# Editing an antibody Fv against a DNA-binding protein from Acidobacteriota

Target sequence: MNPAADWLKQAERDLAAASDSAANGHHEWAAFQAQQCAEKAVKALVQALHGTVLGHAITEILRGLPTSVPVPATLFDNAYELDKVYVMGCYRNEFASGWPADYFTEKTSRELFAHAKQVLEFCRSQIP

Starting Fv, with each chain numbered sequentially: VH: QVQLQQSGAELVKPGASVKLSCKASGYTFTKYDIYWVKQRPGQGLEWIGEIFTLSGATNFNEKFKSKATLTVDKSSSTAYMQLSSLTSEDSAVYYCTRYGQYLYWGQGTLVTVSA VL: DIQMTQSPASLSVSVGETVTITCRASENINNLLAWYQQKQGKSPQLLVYAASNLADGVPSRFSGSGSGTQYSLKINSLQSEDFGSYYCQHGYSYPYTFGGGTKLEIK

Modelled complex:
Amino acid sequence: MNPAADWLKQAERDLAAASDSAANGHHEWAAFQAQQCAEKAVKALVQALHGTVLGHAITEILRGLPTSVPVPATLFDNAYELDKVYVMGCYRNEFASGWPADYFTEKTSRELFAHAKQVLEFCRSQIP
Amino acid sequence: QVQLQQSGAELVKPGASVKLSCKASGYTFTKYDIYWVKQRPGQGLEWIGEIFTLSGATNFNEKFKSKATLTVDKSSSTAYMQLSSLTSEDSAVYYCTRYGQYLYWGQGTLVTVSA
Amino acid sequence: DIQMTQSPASLSVSVGETVTITCRASENINNLLAWYQQKQGKSPQLLVYAASNLADGVPSRFSGSGSGTQYSLKINSLQSEDFGSYYCQHGYSYPYTFGGGTKLEIK
């Protein structure tokens, strides 16, 4: 069993689904799927480095990596934007008004997709 | 010494299908995506789509979504593109590319659609 | 789709001159831009990735710059082997579109 490869496969499938969701105008689903891609990608990297993932914040997981992993500063910015999607998802059952779809546009889903792909690509590059 | 070795030139009739191959060597095949590019003579470059080599999941330029099918065979480190319902507009050189930190290009496969 | 507007479309220059080719994206692409050189009858080859990083083996007379929507490839002191076609491409969102190309010819 190769848990890192399994996480990467799931991350890749999430990103492909995000692309499909965005193409069909479902930008809230695209945003969620982009966040899931990035979360799974960092889990794969931690697993490949024989670590244990605690929590869901991609930024915190990246900060916890060994200093031998050269995390670019821009990747933290990407992760920060994706972490916002997770927080919004935690509150969606508590809506005062509107669906999550009202909070995500084509522009925001495109930006989140780009962030997620960069996280995925970085994590794959660091896995032996 | 990353290499992408593409299949040879194809001469095909309108309405037929063709399957192009791209054999990768010199790196771990499932670590990098493969994408495909079209170049008509004297014209620019068009991105067709990409395949995640680990999962087999694909992403397409909408223009090519009904034209091209992308697959991989992980055991032979080979990516494939099938082009269907060929017309003269499909006559082009087709490149495979290893996508990642560095981009490597195959040598290209000329497809000629002729009645 | 993000449109990549590349200029000039063609340029006639002499060996030893300095050339700048520009590429404008219709929206921010966060430096996810590559430059390629294609010589007659050959496949494209990577010159610059991530807007400003020179690919291995590319002479230092090539440089990339820019951010946001505006990017440039600069070639100092042109050599005879530099003539050919140049393309930019973004890697920000699908589809990963190319610029229209710049043909660099001997004057």

All structures and binding effects described here come from computational prediction, not from experiment.

## Step 1

Problem. The starting Fv is the first template, meaning the best design so far. What does heavy-chain Leu54Met, in CDR-H2, do?

Solution. Predicted binding is essentially unchanged, so leucine stays. Leucine rests against target Leu8 and Lys9, whereas methionine reaches Ala5 and Lys9, and heavy-chain Phe52 picks up target Leu15. One medium-sized hydrophobic side chain seems to serve as well as the other.

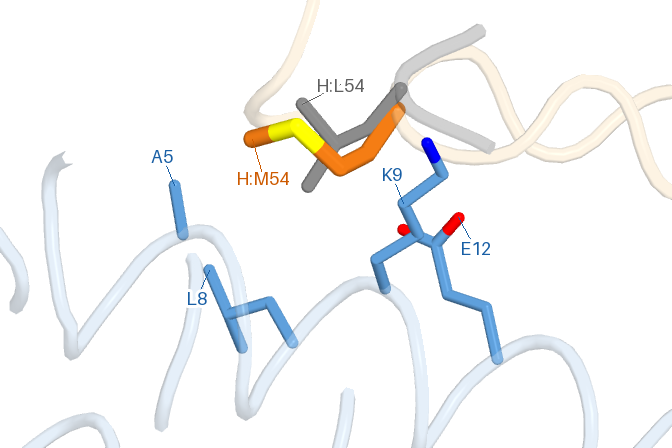
Heavy-chain Leu54Met beside target Ala5, Leu8, Lys9 and Glu12, with the old side chain gray, the new one orange and target residues blue. Here and below, any dashes link polar atoms that lie close in one sampled model; some don't hold up in repeat predictions, and the text doesn't count them.

## Step 2

Problem. How does light-chain Asn30Tyr, in CDR-L1, affect binding?

Solution. Computed binding holds level, and the template stands. Asparagine has no lasting contact, while the longer tyrosine hydrogen-bonds to target Lys107 and Glu111 and leans on the latter. Heavy-chain Lys31 gains a hydrogen bond, but heavy-chain Asn59 leaves target Ala16. The new polar contacts may merely replace bonds to water.

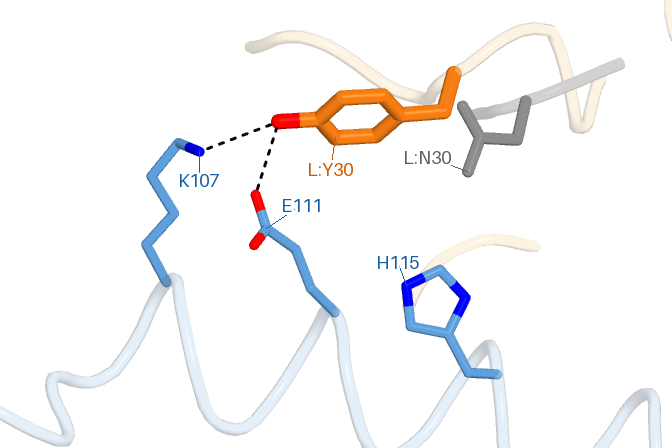
Light-chain Asn30Tyr with target Lys107, Glu111 and His115.

## Step 3

Problem. What follows from combining heavy-chain Asp33Tyr, in CDR-H1, with heavy-chain Leu54Trp?

Solution. The pair is predicted to impair binding severely and is discarded. In the template, Asp33 forms a salt bridge with target Arg124, despite lying near the like-charged Glu12 and Glu121, and Leu54 touches Leu8 and Lys9. The variant cannot be placed reliably on the target. Lost charge pairing or crowding by either ring could be responsible, and neither edit can be singled out.

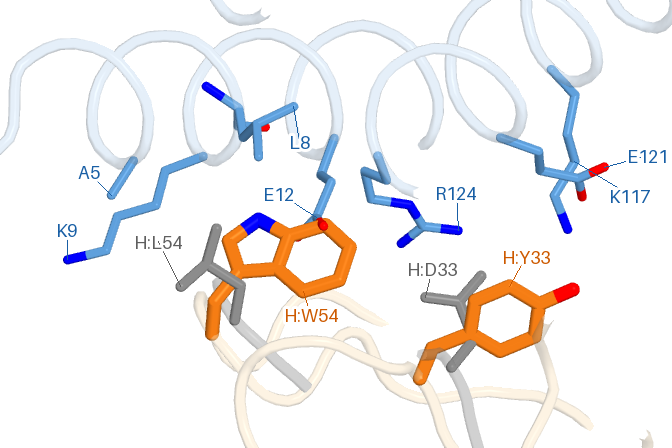
Heavy-chain Asp33Tyr and Leu54Trp overlaid on the template's pose, near target Leu8, Lys9, Glu12, Glu121 and Arg124.

## Step 4

Problem. What happens with heavy-chain Phe52Leu, in CDR-H2?

Solution. Computed binding goes down sharply, so phenylalanine remains. Its ring lies against target Glu12, and with leucine no dependable binding arrangement emerges. Both residues are hydrophobic, which suggests that the ring's size or flat shape is what matters.

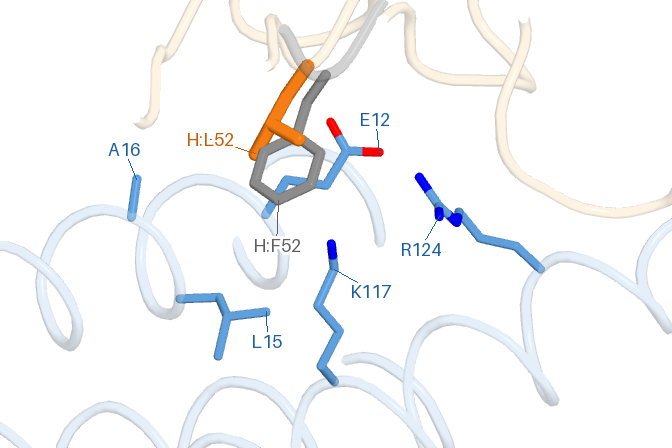
Heavy-chain Phe52Leu overlaid on the template's pose, near target Glu12, Leu15 and Ala16.

## Step 5

Problem. How does heavy-chain Ala57Val, also in CDR-H2, fare?

Solution. It is expected to enhance affinity greatly, and the variant becomes the template. Alanine only grazes target Ala16, whereas valine packs against Arg13, plausibly along its nonpolar stem. Heavy-chain Asn59 loses Ala16, but two hydrogen bonds appear: from the heavy-chain Lys31 backbone to target Arg124, and from heavy-chain Tyr35 to target Lys117. The extra bulk may help seat the whole heavy chain.

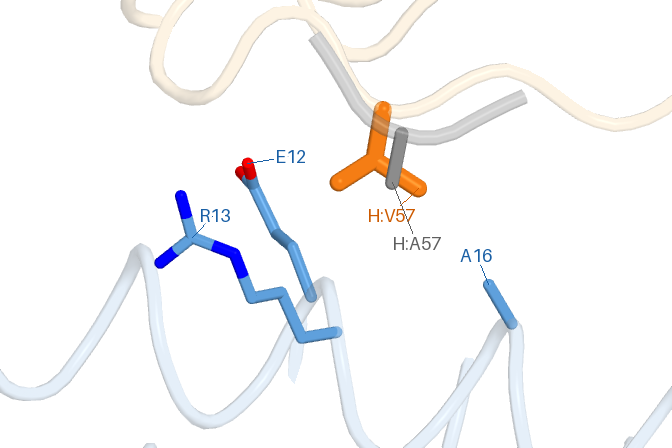
Heavy-chain Ala57Val with target Glu12, Arg13 and Ala16.

## Step 6

Problem. What is the joint effect of light-chain Gly91Leu and Tyr92Phe, in CDR-L3?

Solution. Predicted binding is stronger, and both edits enter the template. The contacts do not explain the gain. Neither residue at position 91 holds on to the target, both rings at 92 lie against target Arg110, Glu111 and Ala114, and heavy-chain Tyr35 loses its bond to Lys117. Leucine might stiffen the loop, but the credit belongs to the pair.

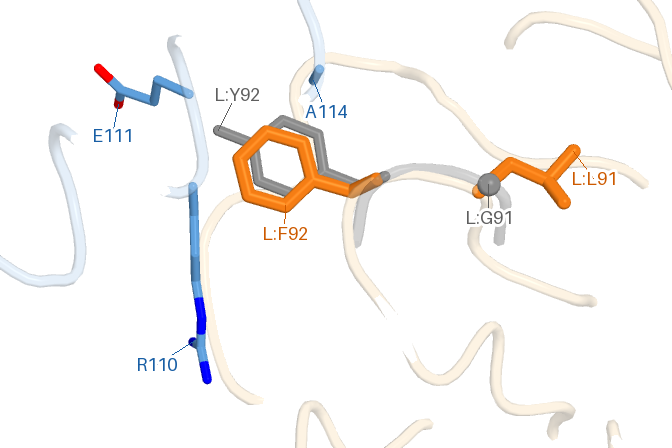
Light-chain Gly91Leu and Tyr92Phe with target Arg110, Glu111 and Ala114.

## Step 7

Problem. What does the neighbouring edit, light-chain Ser93Phe, do?

Solution. It is predicted to improve binding and is carried forward. Serine touches only target Arg110. Phenylalanine keeps that contact and adds Ser19, Ala22 and Phe113, spanning two helical stretches of the target. The ring probably helps by covering a largely nonpolar patch that serine is too small to reach.

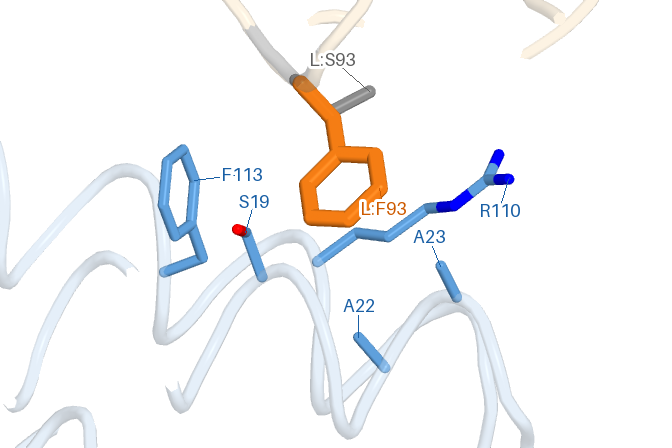
Light-chain Ser93Phe with target Ser19, Ala22, Ala23, Arg110 and Phe113.

## Step 8

Problem. How does binding respond to heavy-chain Thr30Asn, in CDR-H1, together with light-chain Phe92Tyr?

Solution. Expected affinity is about the same, and neither edit is kept. Heavy-chain position 30 just brushes target Arg124 with either residue. Tyrosine preserves the ring's packing and adds a hydrogen bond to the backbone of target Glu111, while light-chain Glu27 gains packing against Arg110. Position 92 appears to accept either ring, so removing the hydroxyl alone may not account for Step 6.

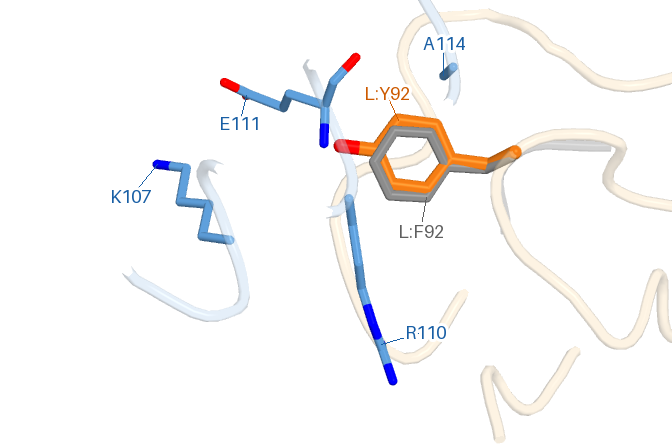
Light-chain Phe92Tyr with target Lys107, Arg110, Glu111 and Ala114.

## Step 9

Problem. What comes of heavy-chain Tyr99Gly, in CDR-H3?

Solution. Computed binding hardly moves, and the template keeps tyrosine. Glycine gives up both the packing and the hydrogen bond with target Glu121. Meanwhile, target Lys117 gains a salt bridge with heavy-chain Asp33 and a hydrogen bond with heavy-chain Tyr35, and heavy-chain Lys31 settles against target Ser125. These gains may offset the missing ring.

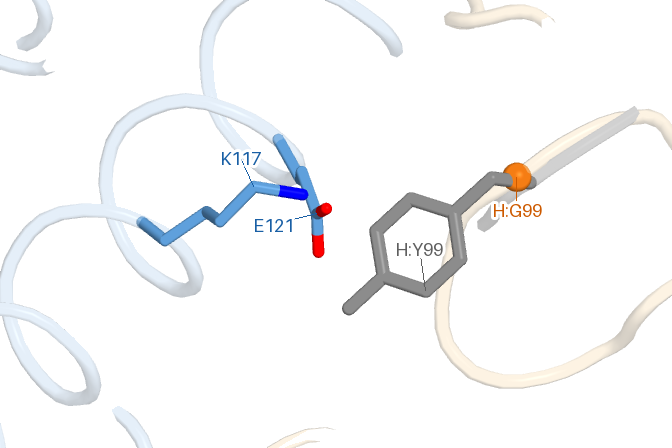
Heavy-chain Tyr99Gly with target Lys117 and Glu121.

## Step 10

Problem. Does light-chain Tyr94His, in CDR-L3, alter binding?

Solution. No clear change is predicted, so the edit is dropped. Tyrosine sits against target Ser19, Phe113 and Lys117. Histidine retains Phe113 and hydrogen-bonds to Ser19, while Lys117 pairs with heavy-chain Asp33. A smaller, more polar ring apparently fills this role equally well.

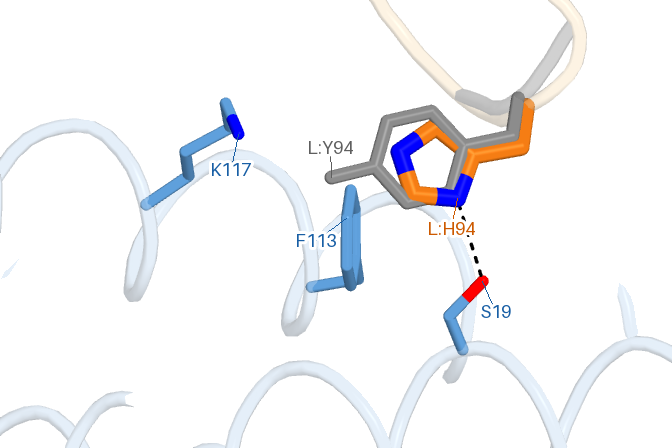
Light-chain Tyr94His with target Ser19, Phe113 and Lys117.

## Step 11

Problem. What does heavy-chain Thr30Leu do?

Solution. Predicted binding stays where it is, as does the template. Like threonine and asparagine, leucine only skims target Arg124. The position seems too peripheral for added hydrophobicity to pay.

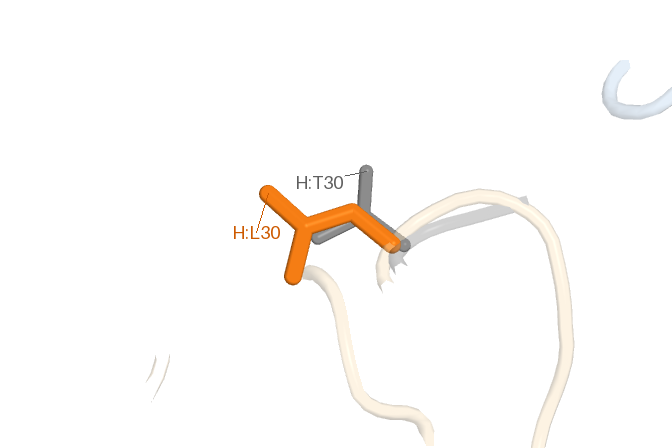
Heavy-chain Thr30Leu, with no target residue near enough to be drawn.

## Step 12

Problem. What is the effect of light-chain Glu27Asp, in CDR-L1?

Solution. The edit is expected to leave affinity much the same and is not adopted. The shorter acid preserves the salt bridge with target Arg110, though it lies near the like-charged Glu106. Heavy-chain Lys31 also meets target Ser125. Arginine's flexibility probably accommodates either length of acid.

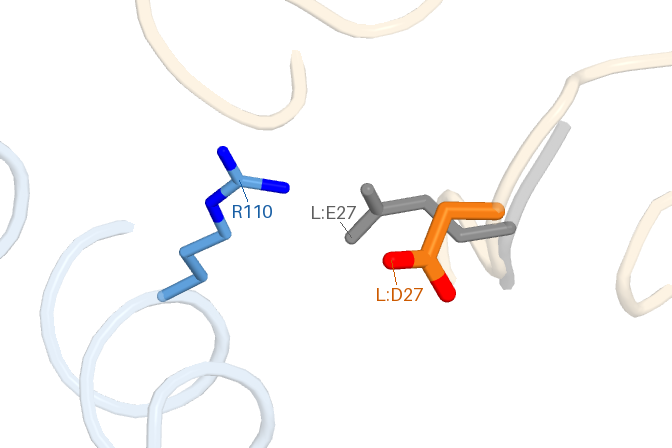
Light-chain Glu27Asp with target Arg110.

## Step 13

Problem. How does heavy-chain Ser55Trp, in CDR-H2, fare?

Solution. It is predicted to weaken binding greatly, so serine stays. Serine nestles against target Lys9 and Glu12, hydrogen-bonding to Glu12 through both side chain and backbone. Tryptophan abandons Glu12, lying against Ala5 and Lys9 and bonding to the Ala5 backbone.

Heavy-chain Leu54 also loses Lys9, and heavy-chain Lys31 loses its backbone bond to Arg124. Despite some new packing elsewhere, the bulky ring seems to displace a closely fitted loop.

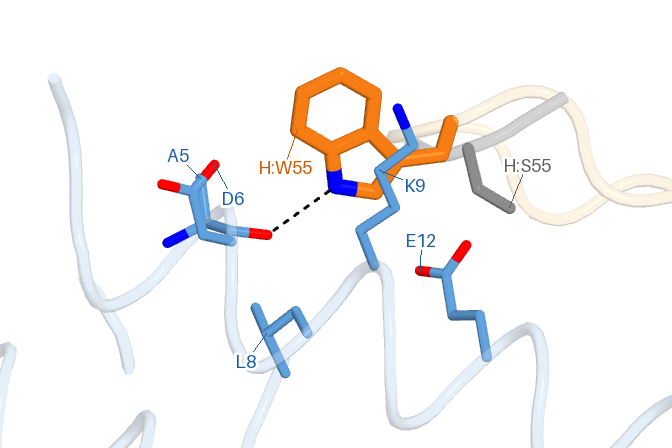
Heavy-chain Ser55Trp with target Ala5, Leu8, Lys9 and Glu12.

## Step 14

Problem. What about heavy-chain Ser55Asn?

Solution. Computed binding goes down, though less than with tryptophan, and the template is unchanged. Asparagine still touches and hydrogen-bonds to target Glu12, but serine's backbone bond and its contact with Lys9 disappear. Both replacements suggest that this site needs a residue small enough to let the backbone approach Glu12.

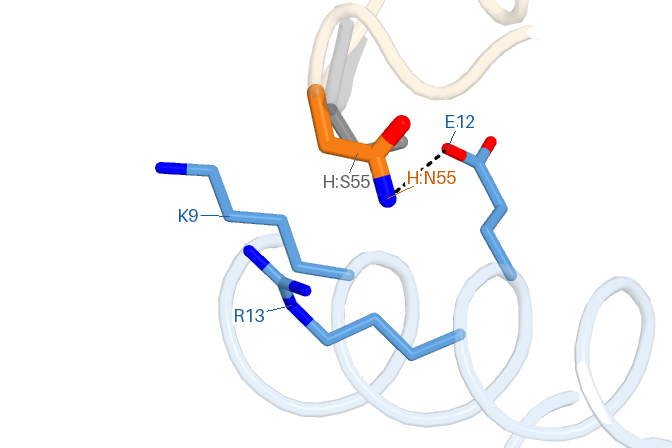
Heavy-chain Ser55Asn with target Lys9, Glu12 and Arg13.

## Step 15

Problem. What does light-chain Asn28Ser, in CDR-L1, do?

Solution. Predicted binding is comparable, and asparagine is retained. It has only a glancing contact with target Glu111, and serine has no persistent one. Heavy-chain Lys31 gains packing on target Ser125, while heavy-chain Tyr99 loses its hydrogen bond to Glu121. Position 28 appears to contribute little.

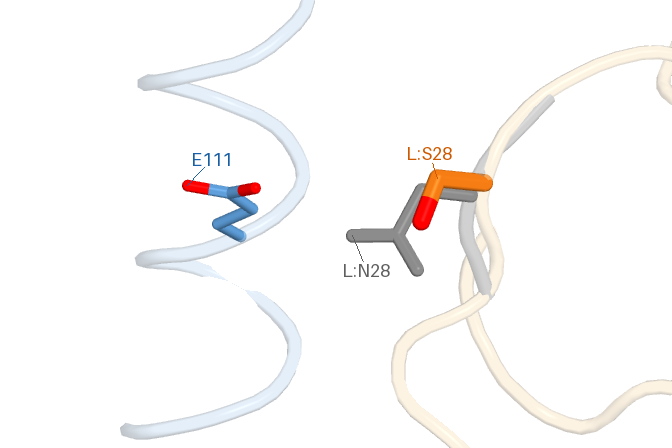
Light-chain Asn28Ser with target Glu111.

## The best design

The template from Step 7 is the best overall, carrying heavy-chain Ala57Val and light-chain Gly91Leu, Tyr92Phe and Ser93Phe. Its predicted binding is much stronger than the starting Fv's, and its interface is modelled with confidence.

Final sequence: VH: QVQLQQSGAELVKPGASVKLSCKASGYTFTKYDIYWVKQRPGQGLEWIGEIFTLSGVTNFNEKFKSKATLTVDKSSSTAYMQLSSLTSEDSAVYYCTRYGQYLYWGQGTLVTVSA VL: DIQMTQSPASLSVSVGETVTITCRASENINNLLAWYQQKQGKSPQLLVYAASNLADGVPSRFSGSGSGTQYSLKINSLQSEDFGSYYCQHLFFYPYTFGGGTKLEIK

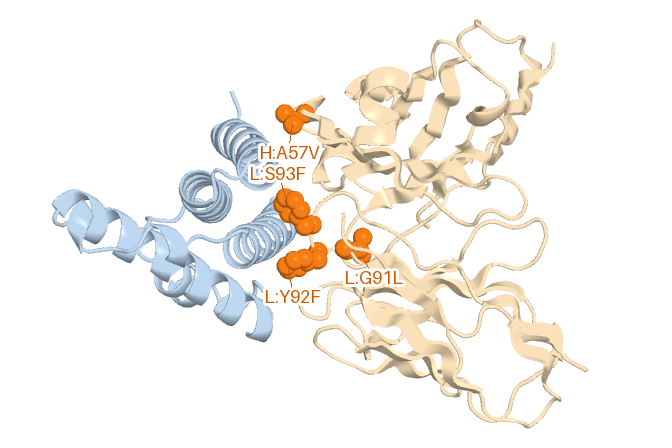
The final complex, with the target pale blue, the binder pale orange and side chains that differ from the start as orange spheres.

## What this target wants

In the heavy chain, the predictions favor a close CDR-H2 fit around target Glu12: phenylalanine at 52, a medium-sized hydrophobic residue at 54 and a small, hydrogen-bonding serine at 55. They also favor valine over alanine at 57, although its Arg13 contact does not persist in the final model.

In the light chain, they favor rings across CDR-L3 positions 92 to 94, covering target Ser19, Ala22, Arg110, Phe113 and Ala114. Phenylalanine at 93 has the clearest support, while Leu91 is supported only together with Phe92.

The modelled interface also pairs acids with the target's basic residues: heavy-chain Asp33 with Arg124, heavy-chain Glu50 with Lys117, and light-chain Glu27 with Arg110. None of these charges is removed on its own, so their individual worth is unknown.

The predictions argue against leucine at heavy-chain 52, larger residues at 55, and the combination of Tyr33 with Trp54. The edits tried at heavy-chain 30 and 99 and light-chain 28 and 30 make little computed difference, even where they add or remove hydrogen bonds.